Designing a minibinder for a DUF3343 domain-containing protein from Eubacteriales

Target sequence: MRTCIYYTMAFKSTHYAVAAEKYLSGIINVSVMPTLRSISASCGISLRIEEEDLEKLKDALKMRPDIAENSSLYKADGENVSPIEYN

Starting binder: SIEELKEIYEEFEEEADEIQELAEEKEEKGEELSEADRYFYILVTALKEYLNGKATYKDLEIVLDYLDERKVEEYKEIREEIRELIKELQ

All structures here are predictions, and whether a change strengthens, weakens or maintains binding is decided by computation, not measurement.

1. What do Glu24Asp, Lys29Tyr and Ile42Phe do to the starting binder? In its first helix, Glu24 forms a salt bridge with the target's Arg37 and Lys29 grazes the target's Cys4, while in its second, Ile42 rests against the target's Val32 and Ile45. The set is predicted to be neutral, so the starting design remains the running best. Asp24 keeps the bridge and Tyr29 stays peripheral. Phe42 adds the target's Val18, but the binder's Ile62 loses the target's His15, so gain and loss may cancel.

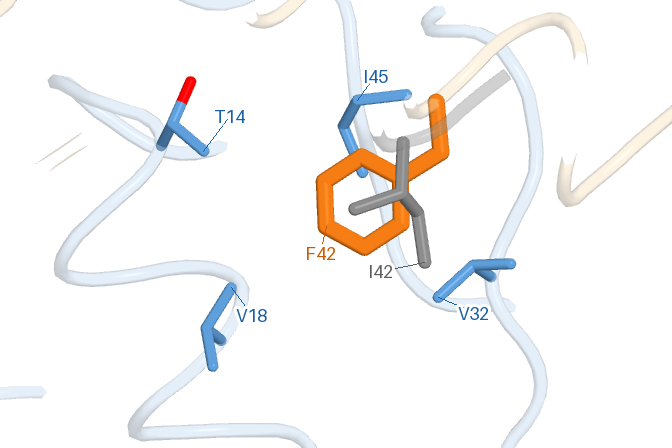
Ile42Phe beside the target's Thr14, Val18, Val32 and Ile45, with the old side chain gray, the new one orange and target residues blue. The close-ups each come from a single predicted structure, whose polar contacts are dashed; the text follows the consensus of the predictions, so the two can differ.

2. Can Asp17Glu matter, when this first-helix aspartate has no steady contact with the target? Predicted binding is stronger, and the variant becomes the running best. Glu17 makes no steady contact either, but the binder's Tyr41, Ala46 and Glu49 now meet the target's Ile45, Thr14 and Ser13, respectively, while its Thr45 leaves the target's Gly44. Glutamate suits helices better than aspartate does, so the effect may be indirect.

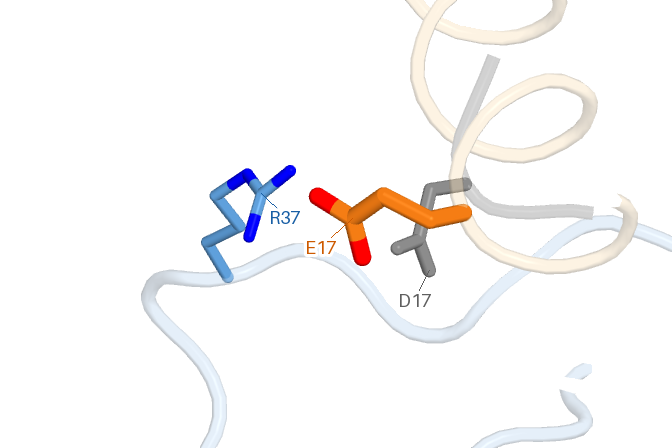
Asp17Glu, shown with the target's Arg37.

3. How does the binder take Tyr41Leu, Val63His and Tyr66Trp? Tyr41 lies against the target's Pro34 and Ile45. In the third helix, Val63 touches the target's Thr14 and His15, and Tyr66 covers its Val18 and hydrogen-bonds to its Glu21. The variant is less likely to bind, by the model, and is dropped. The pose shifts: Leu41 keeps only Pro34, His63 hydrogen-bonds to Thr14 and trades His15 for Ile45, and Trp66 trades Glu21 for Val32. Losing the hydroxyl bond to Glu21 may contribute, but no change is isolated.

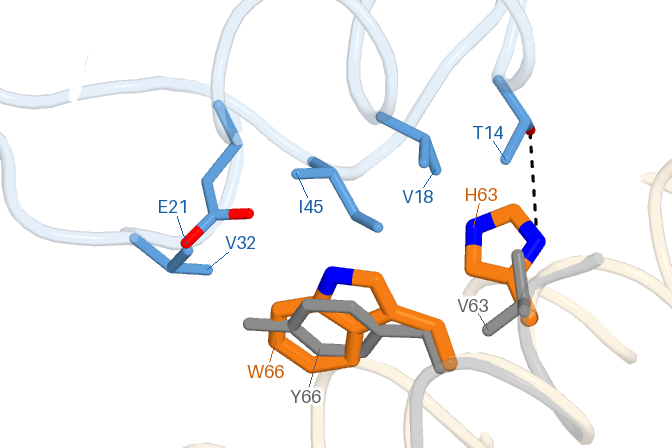
Tyr66Trp and Val63His near the target's Thr14, Val18, Glu21, Val32 and Ile45, with the old binder laid onto the new pose.

4. What follows from Glu28Asp with Glu49Leu? The binder's Glu28 has no steady partner, whereas Glu49, in the second helix, touches the target's Ser13 and hydrogen-bonds to its Thr14, backbone included. The pair is predicted to be deleterious and is not kept. Leu49 touches the target's Cys43 instead, and Asp28 sits near the like charge of the target's Glu79. Either could hurt, since leucine's side chain cannot hydrogen-bond and neighboring acids repel.

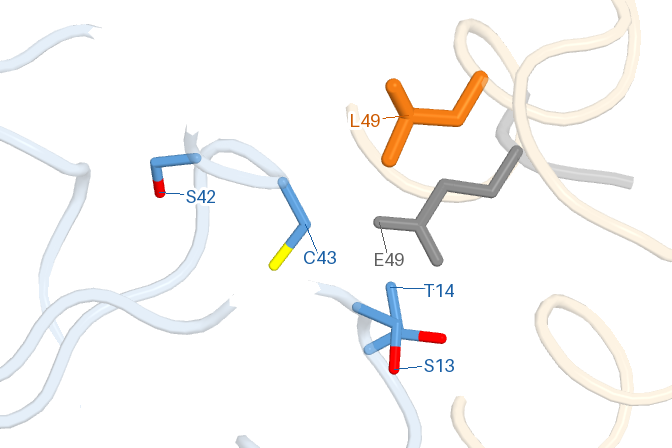
Glu49Leu among the target's Ser13, Thr14, Ser42 and Cys43.

5. And if Glu28Thr, Ala46His and Ile62Met come together? Glu28 is free of steady contacts, Ala46 in the second helix sits against the target's Thr14, and Ile62 in the third against its His15. Predicted binding is much weaker, and the running best stands. His46 adds the target's Ile45, Met62 adds its Val18, and Thr28 brushes its Cys4 and Glu79. However, the binder's Glu49 loses Ser13 and its bond to the Thr14 backbone, perhaps because histidine crowds a space that fits alanine.

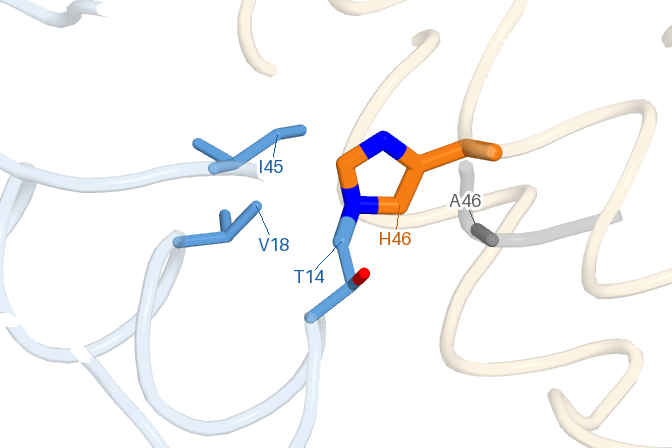
Ala46His with the target's Thr14, Val18 and Ile45.

6. What about Ile62Gln alone, where isoleucine leans on the target's His15? The change is predicted to be deleterious and is discarded. Gln62 still touches His15, so the contacts do not explain the result. Possibly a polar amide suits this spot less well than a hydrophobic side chain.

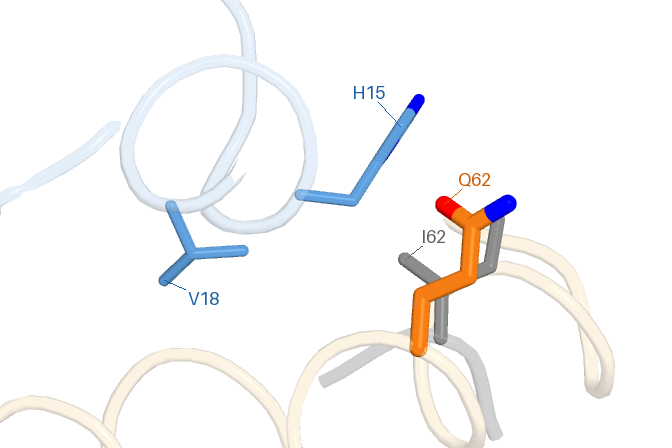
Ile62Gln next to the target's His15 and Val18.

7. Where do Thr45Val, Asp59Glu and Arg70Leu lead? The binder's Thr45 touches the target's Ile45, and in the third helix Asp59 touches the target's His15 while Arg70 forms a salt bridge with its Glu21. Predicted binding is about the same, and nothing is carried forward. Val45 and Glu59 keep the old partners, while Leu70 has none. The bridge seems dispensable, unless the other changes offset its loss.

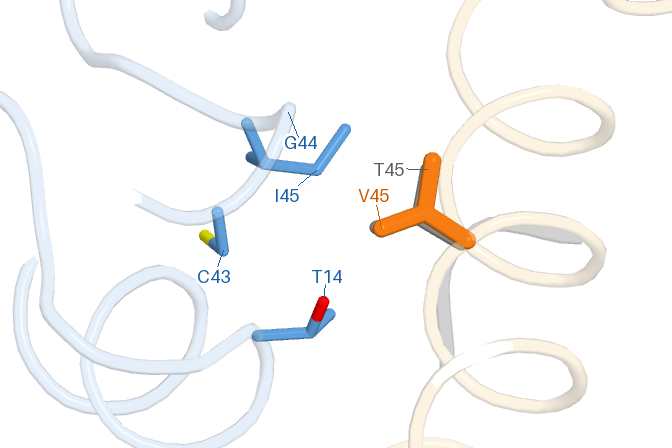
Thr45Val beside the target's Thr14, Cys43, Gly44 and Ile45.

8. What comes of Leu33Ser with Glu49Ile? Leu33, in a binder loop, rests on the target's Pro34, and Glu49 hydrogen-bonds to the target's Thr14. By the model, this variant is far less likely to bind, and it is set aside. It cannot be placed on the target with any confidence, so new contacts cannot be read. Removing a hydrophobic contact and a polar anchor together may be too much.

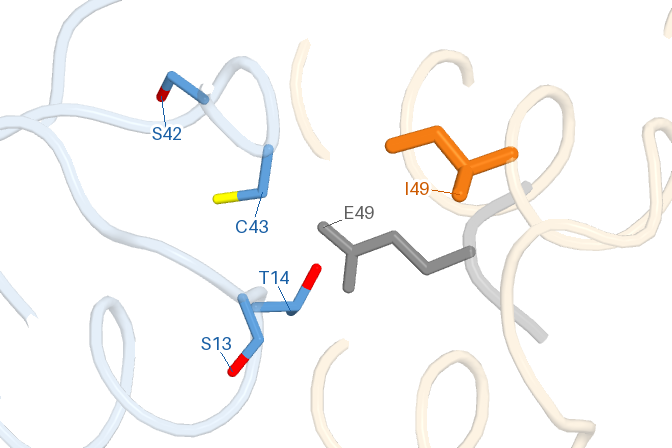
Glu49Ile, shown with the target's Ser13, Thr14, Ser42 and Cys43.

9. What does Ala23Pro do in the first helix, where alanine touches the target's Pro34? It is predicted to be neutral, leaving the running best in place. Pro23 has no steady contact, but the binder's Leu22 takes over at Pro34. The binder's Glu24 loses its bridge to the target's Arg37, while its Glu27 gains a bond to that residue's backbone. Proline usually disturbs helices, and here rearrangement may compensate.

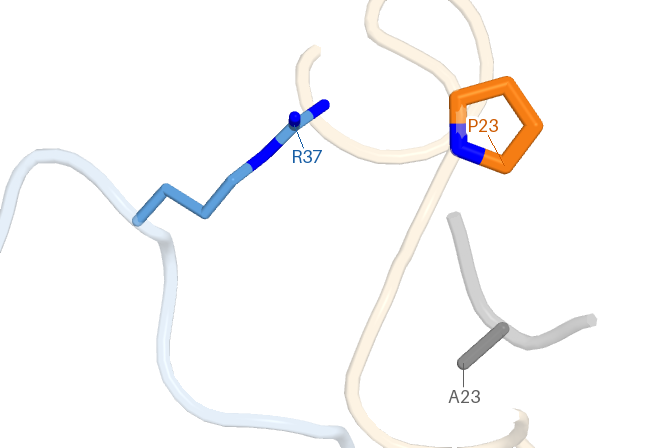
Ala23Pro and the target's Arg37, with the old binder laid onto the new pose.

10. How does Glu28Gly fare, removing a first-helix side chain with no steady partner? Predicted binding is essentially unchanged, and the variant is not adopted. Gly28 skims the target's Cys4 and Tyr6. The binder's Gln20 and Glu21 gain contacts with the target's Arg37, while its Glu27 loses a bond to Tyr6 and its Leu33 leaves the target's Pro34. These exchanges apparently balance.

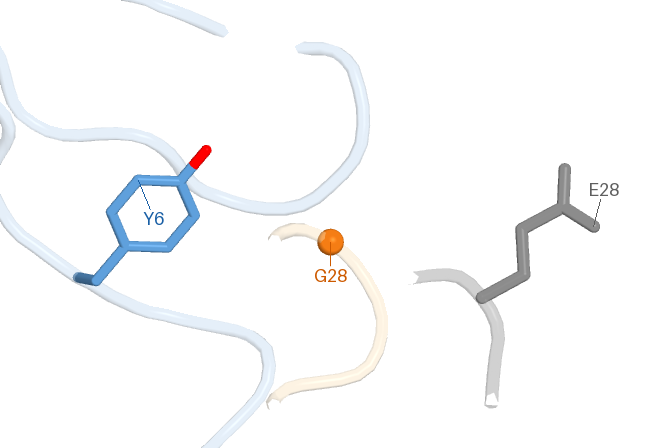
Glu28Gly near the target's Tyr6, with the old binder laid onto the new pose.

11. What happens with Thr45Asn, in the second helix, where threonine touches the target's Ile45? The change is predicted to be beneficial and enters the running best. Asn45 keeps Ile45 and also reaches the target's Gly44. Glycine leaves its backbone accessible, which may suit a small amide better than the branched threonine or valine.

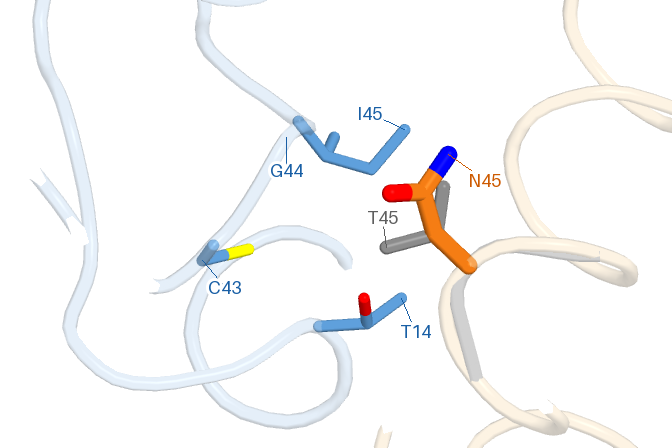
Thr45Asn among the target's Thr14, Cys43, Gly44 and Ile45.

12. What do Ala23Phe, Glu28Gly and Glu49Asp achieve together? The binder's Ala23 touches the target's Pro34, Glu28 has no steady partner, and Glu49 hydrogen-bonds to the target's Thr14. This design is more likely to bind, by the model, and all three changes carry forward. Phe23 spreads across the target's Met33, Pro34 and Leu36, Asp49 preserves the bonding to Thr14, and Gly28 grazes the target's Arg2. The binder's Glu17 also gains a salt bridge to the target's Arg37. The wider hydrophobic contact is a plausible cause, though this trial cannot separate the changes.

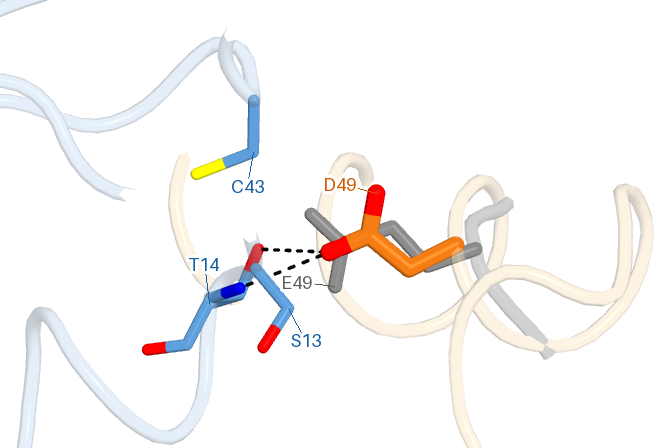
Glu49Asp with the target's Ser13, Thr14 and Cys43.

13. How does the first helix respond to Gln20Asn, Glu21Arg and Phe23Leu? Gln20 lies along the target's Arg37, the binder's Glu21 just brushes it, and Phe23 covers the target's Met33, Pro34 and Leu36. Predicted binding falls sharply, so the running best is retained. Leu23 reaches only Pro34, Asn20 and Arg21 have no steady partners, and the binder's Glu17 loses its bridge to Arg37. Reduced hydrophobic cover and a positive charge near Arg37 could both contribute.

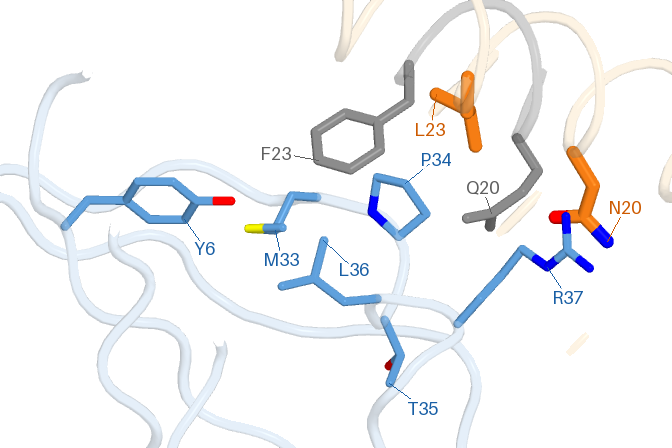
Phe23Leu and Gln20Asn facing the target's Tyr6, Met33, Pro34, Thr35, Leu36 and Arg37.

14. What of Phe23Ile with Asn45Trp? Phe23 spans the target's Met33, Pro34 and Leu36, and Asn45 touches the target's Ile45 and now hydrogen-bonds to its Gly44 backbone. The pair is predicted to be strongly deleterious and is rejected. Ile23 retains only Pro34. Trp45 adds the target's Cys43 but lacks the backbone bond, and the binder's Glu17 and Glu27 lose the target's Arg37 and Tyr6. Bulk at position 45 apparently cannot make up for these losses.

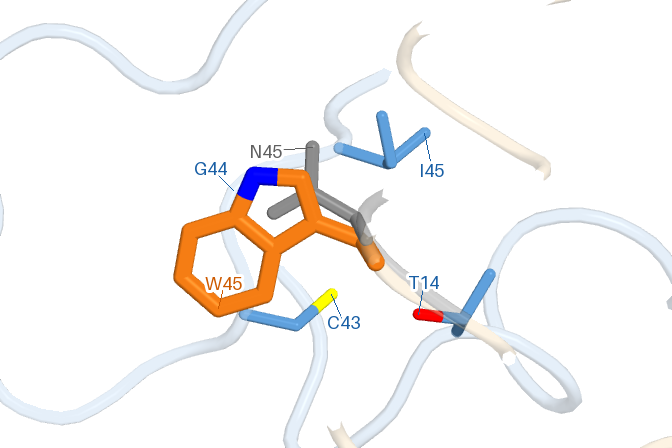
Asn45Trp beside the target's Thr14, Cys43, Gly44 and Ile45.

15. Does Lys54Arg make a difference, in a binder loop that only skirts the target's Ser13 and Ser42? The model finds binding about as likely as before, and lysine stays. Arg54 settles against Ser42 and hydrogen-bonds to its backbone. A bond at the rim may be worth little because water competes for it.

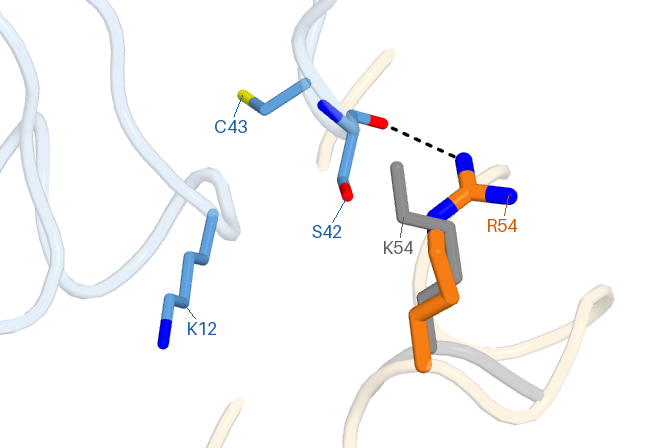
Lys54Arg near the target's Lys12, Ser42 and Cys43.

16. What is the effect of Glu69Asp, where the third-helix glutamate forms a salt bridge with the target's Lys22? It is predicted to be neutral and is not carried forward. The shorter Asp69 has no steady contact, which suggests that this bridge contributes little.

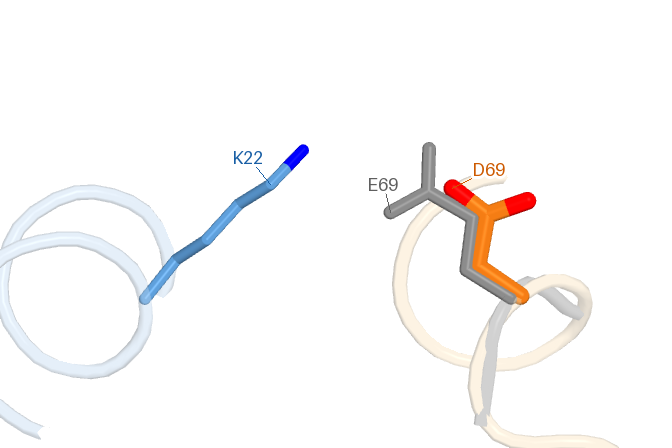
Glu69Asp opposite the target's Lys22.

17. Suppose Glu27Ser, Asp49His and Asp59Gln each replace a binder acid: what then? Glu27 hydrogen-bonds to the target's Tyr6, Asp49 does so to its Thr14, and Asp59 touches its His15. Predicted binding is far weaker, and the acids remain. Ser27 keeps the Tyr6 bond, but His49 only grazes the target's Ser42 and Cys43, and Gln59 its Ser13 and Thr14. Blame cannot be assigned, although every variant lacking an acid at position 49 has fared worse, hinting that the Thr14 anchor matters.

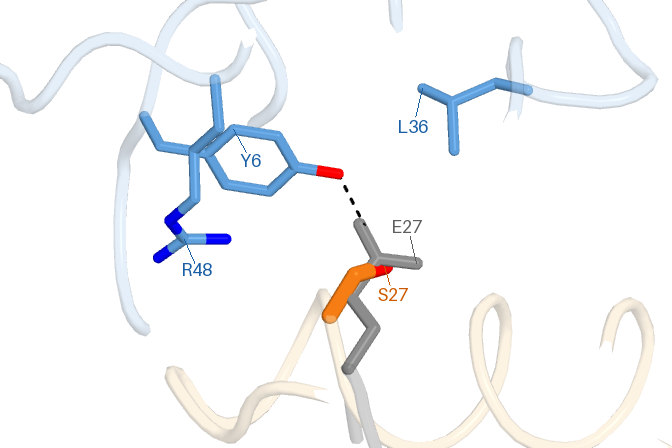
Glu27Ser with the target's Tyr6, Leu36 and Arg48.

18. How do Ile62Tyr and Tyr75Leu turn out? Ile62 touches the target's His15, while Tyr75, in a binder loop, has no steady contact. The pair is predicted to be beneficial and joins the running best. Tyr62 lies across the target's Val18 and Ala19, and Leu75 has no steady partner. A broad ring may cover these small hydrophobic residues better than isoleucine, glutamine or methionine, though an indirect effect of Leu75 cannot be excluded.

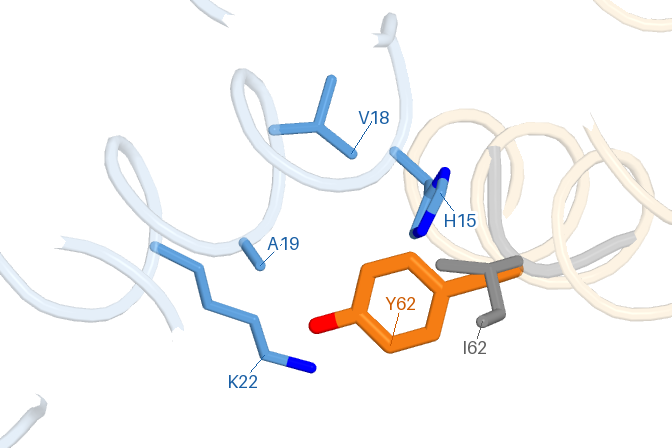
Ile62Tyr along the target's His15, Val18, Ala19 and Lys22.

19. What does Phe23Met do by itself, where the ring covers the target's Met33, Pro34 and Leu36? The variant is much less likely to bind, by the model, so phenylalanine stays. Met23 keeps Met33 and Pro34 but misses Leu36. The binder's Gln20 and Glu24 no longer rest against the target's Arg37, and its Glu27 trades the bond to the target's Tyr6 for a bridge to Arg48. Only phenylalanine, among the residues tried here, reaches Leu36, so its breadth and rigidity probably help seat the first helix.

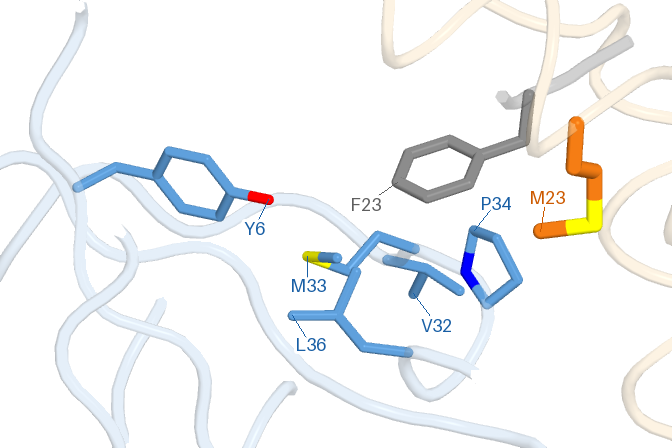
Phe23Met facing the target's Tyr6, Val32, Met33, Pro34 and Leu36.

The best design overall comes from trial 18 and carries Asp17Glu, Ala23Phe, Glu28Gly, Thr45Asn, Glu49Asp, Ile62Tyr and Tyr75Leu. Its interface is modelled with confidence, and its predicted binding is far stronger than that of the starting binder.

Final sequence: SIEELKEIYEEFEEEAEEIQELFEEKEGKGEELSEADRYFYILVNALKDYLNGKATYKDLEYVLDYLDERKVEELKEIREEIRELIKELQ

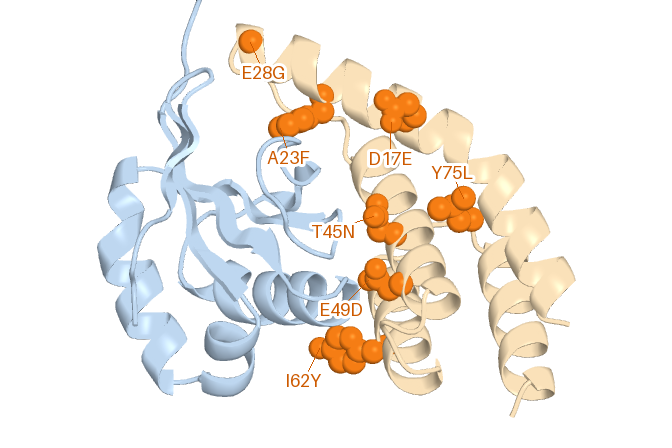
The whole final complex, with the target pale blue, the binder pale orange and side chains that differ from the start as orange spheres.

What, then, does this target want? The predictions favor hydrophobic cover in two areas. Over the target's Met33, Pro34 and Leu36, they prefer phenylalanine at binder position 23, with Leu33 and Tyr41 also meeting Pro34. Around the target's Val18, Ala19, Val32 and Ile45, they favor the binder's Ile42, Tyr66 and probably Tyr62.

Beside the target's Thr14 and Gly44, the predictions favor compact residues: asparagine at binder position 45, alanine at 46 and an acid at 49, with the amide and the acid hydrogen-bonding to the target's backbone. The best design also sets Glu17 and Glu24 against the target's Arg37, and Glu27 against its Tyr6. Outlying polar contacts from binder positions 54, 69 and 70 appear to matter less.

The predictions argue most directly against replacing Phe23 with methionine or putting glutamine at position 62. From combined changes, and so with less certainty, they also disfavor leucine or isoleucine at 23, bulky rings at 45 or 46, and giving up the acid at 49.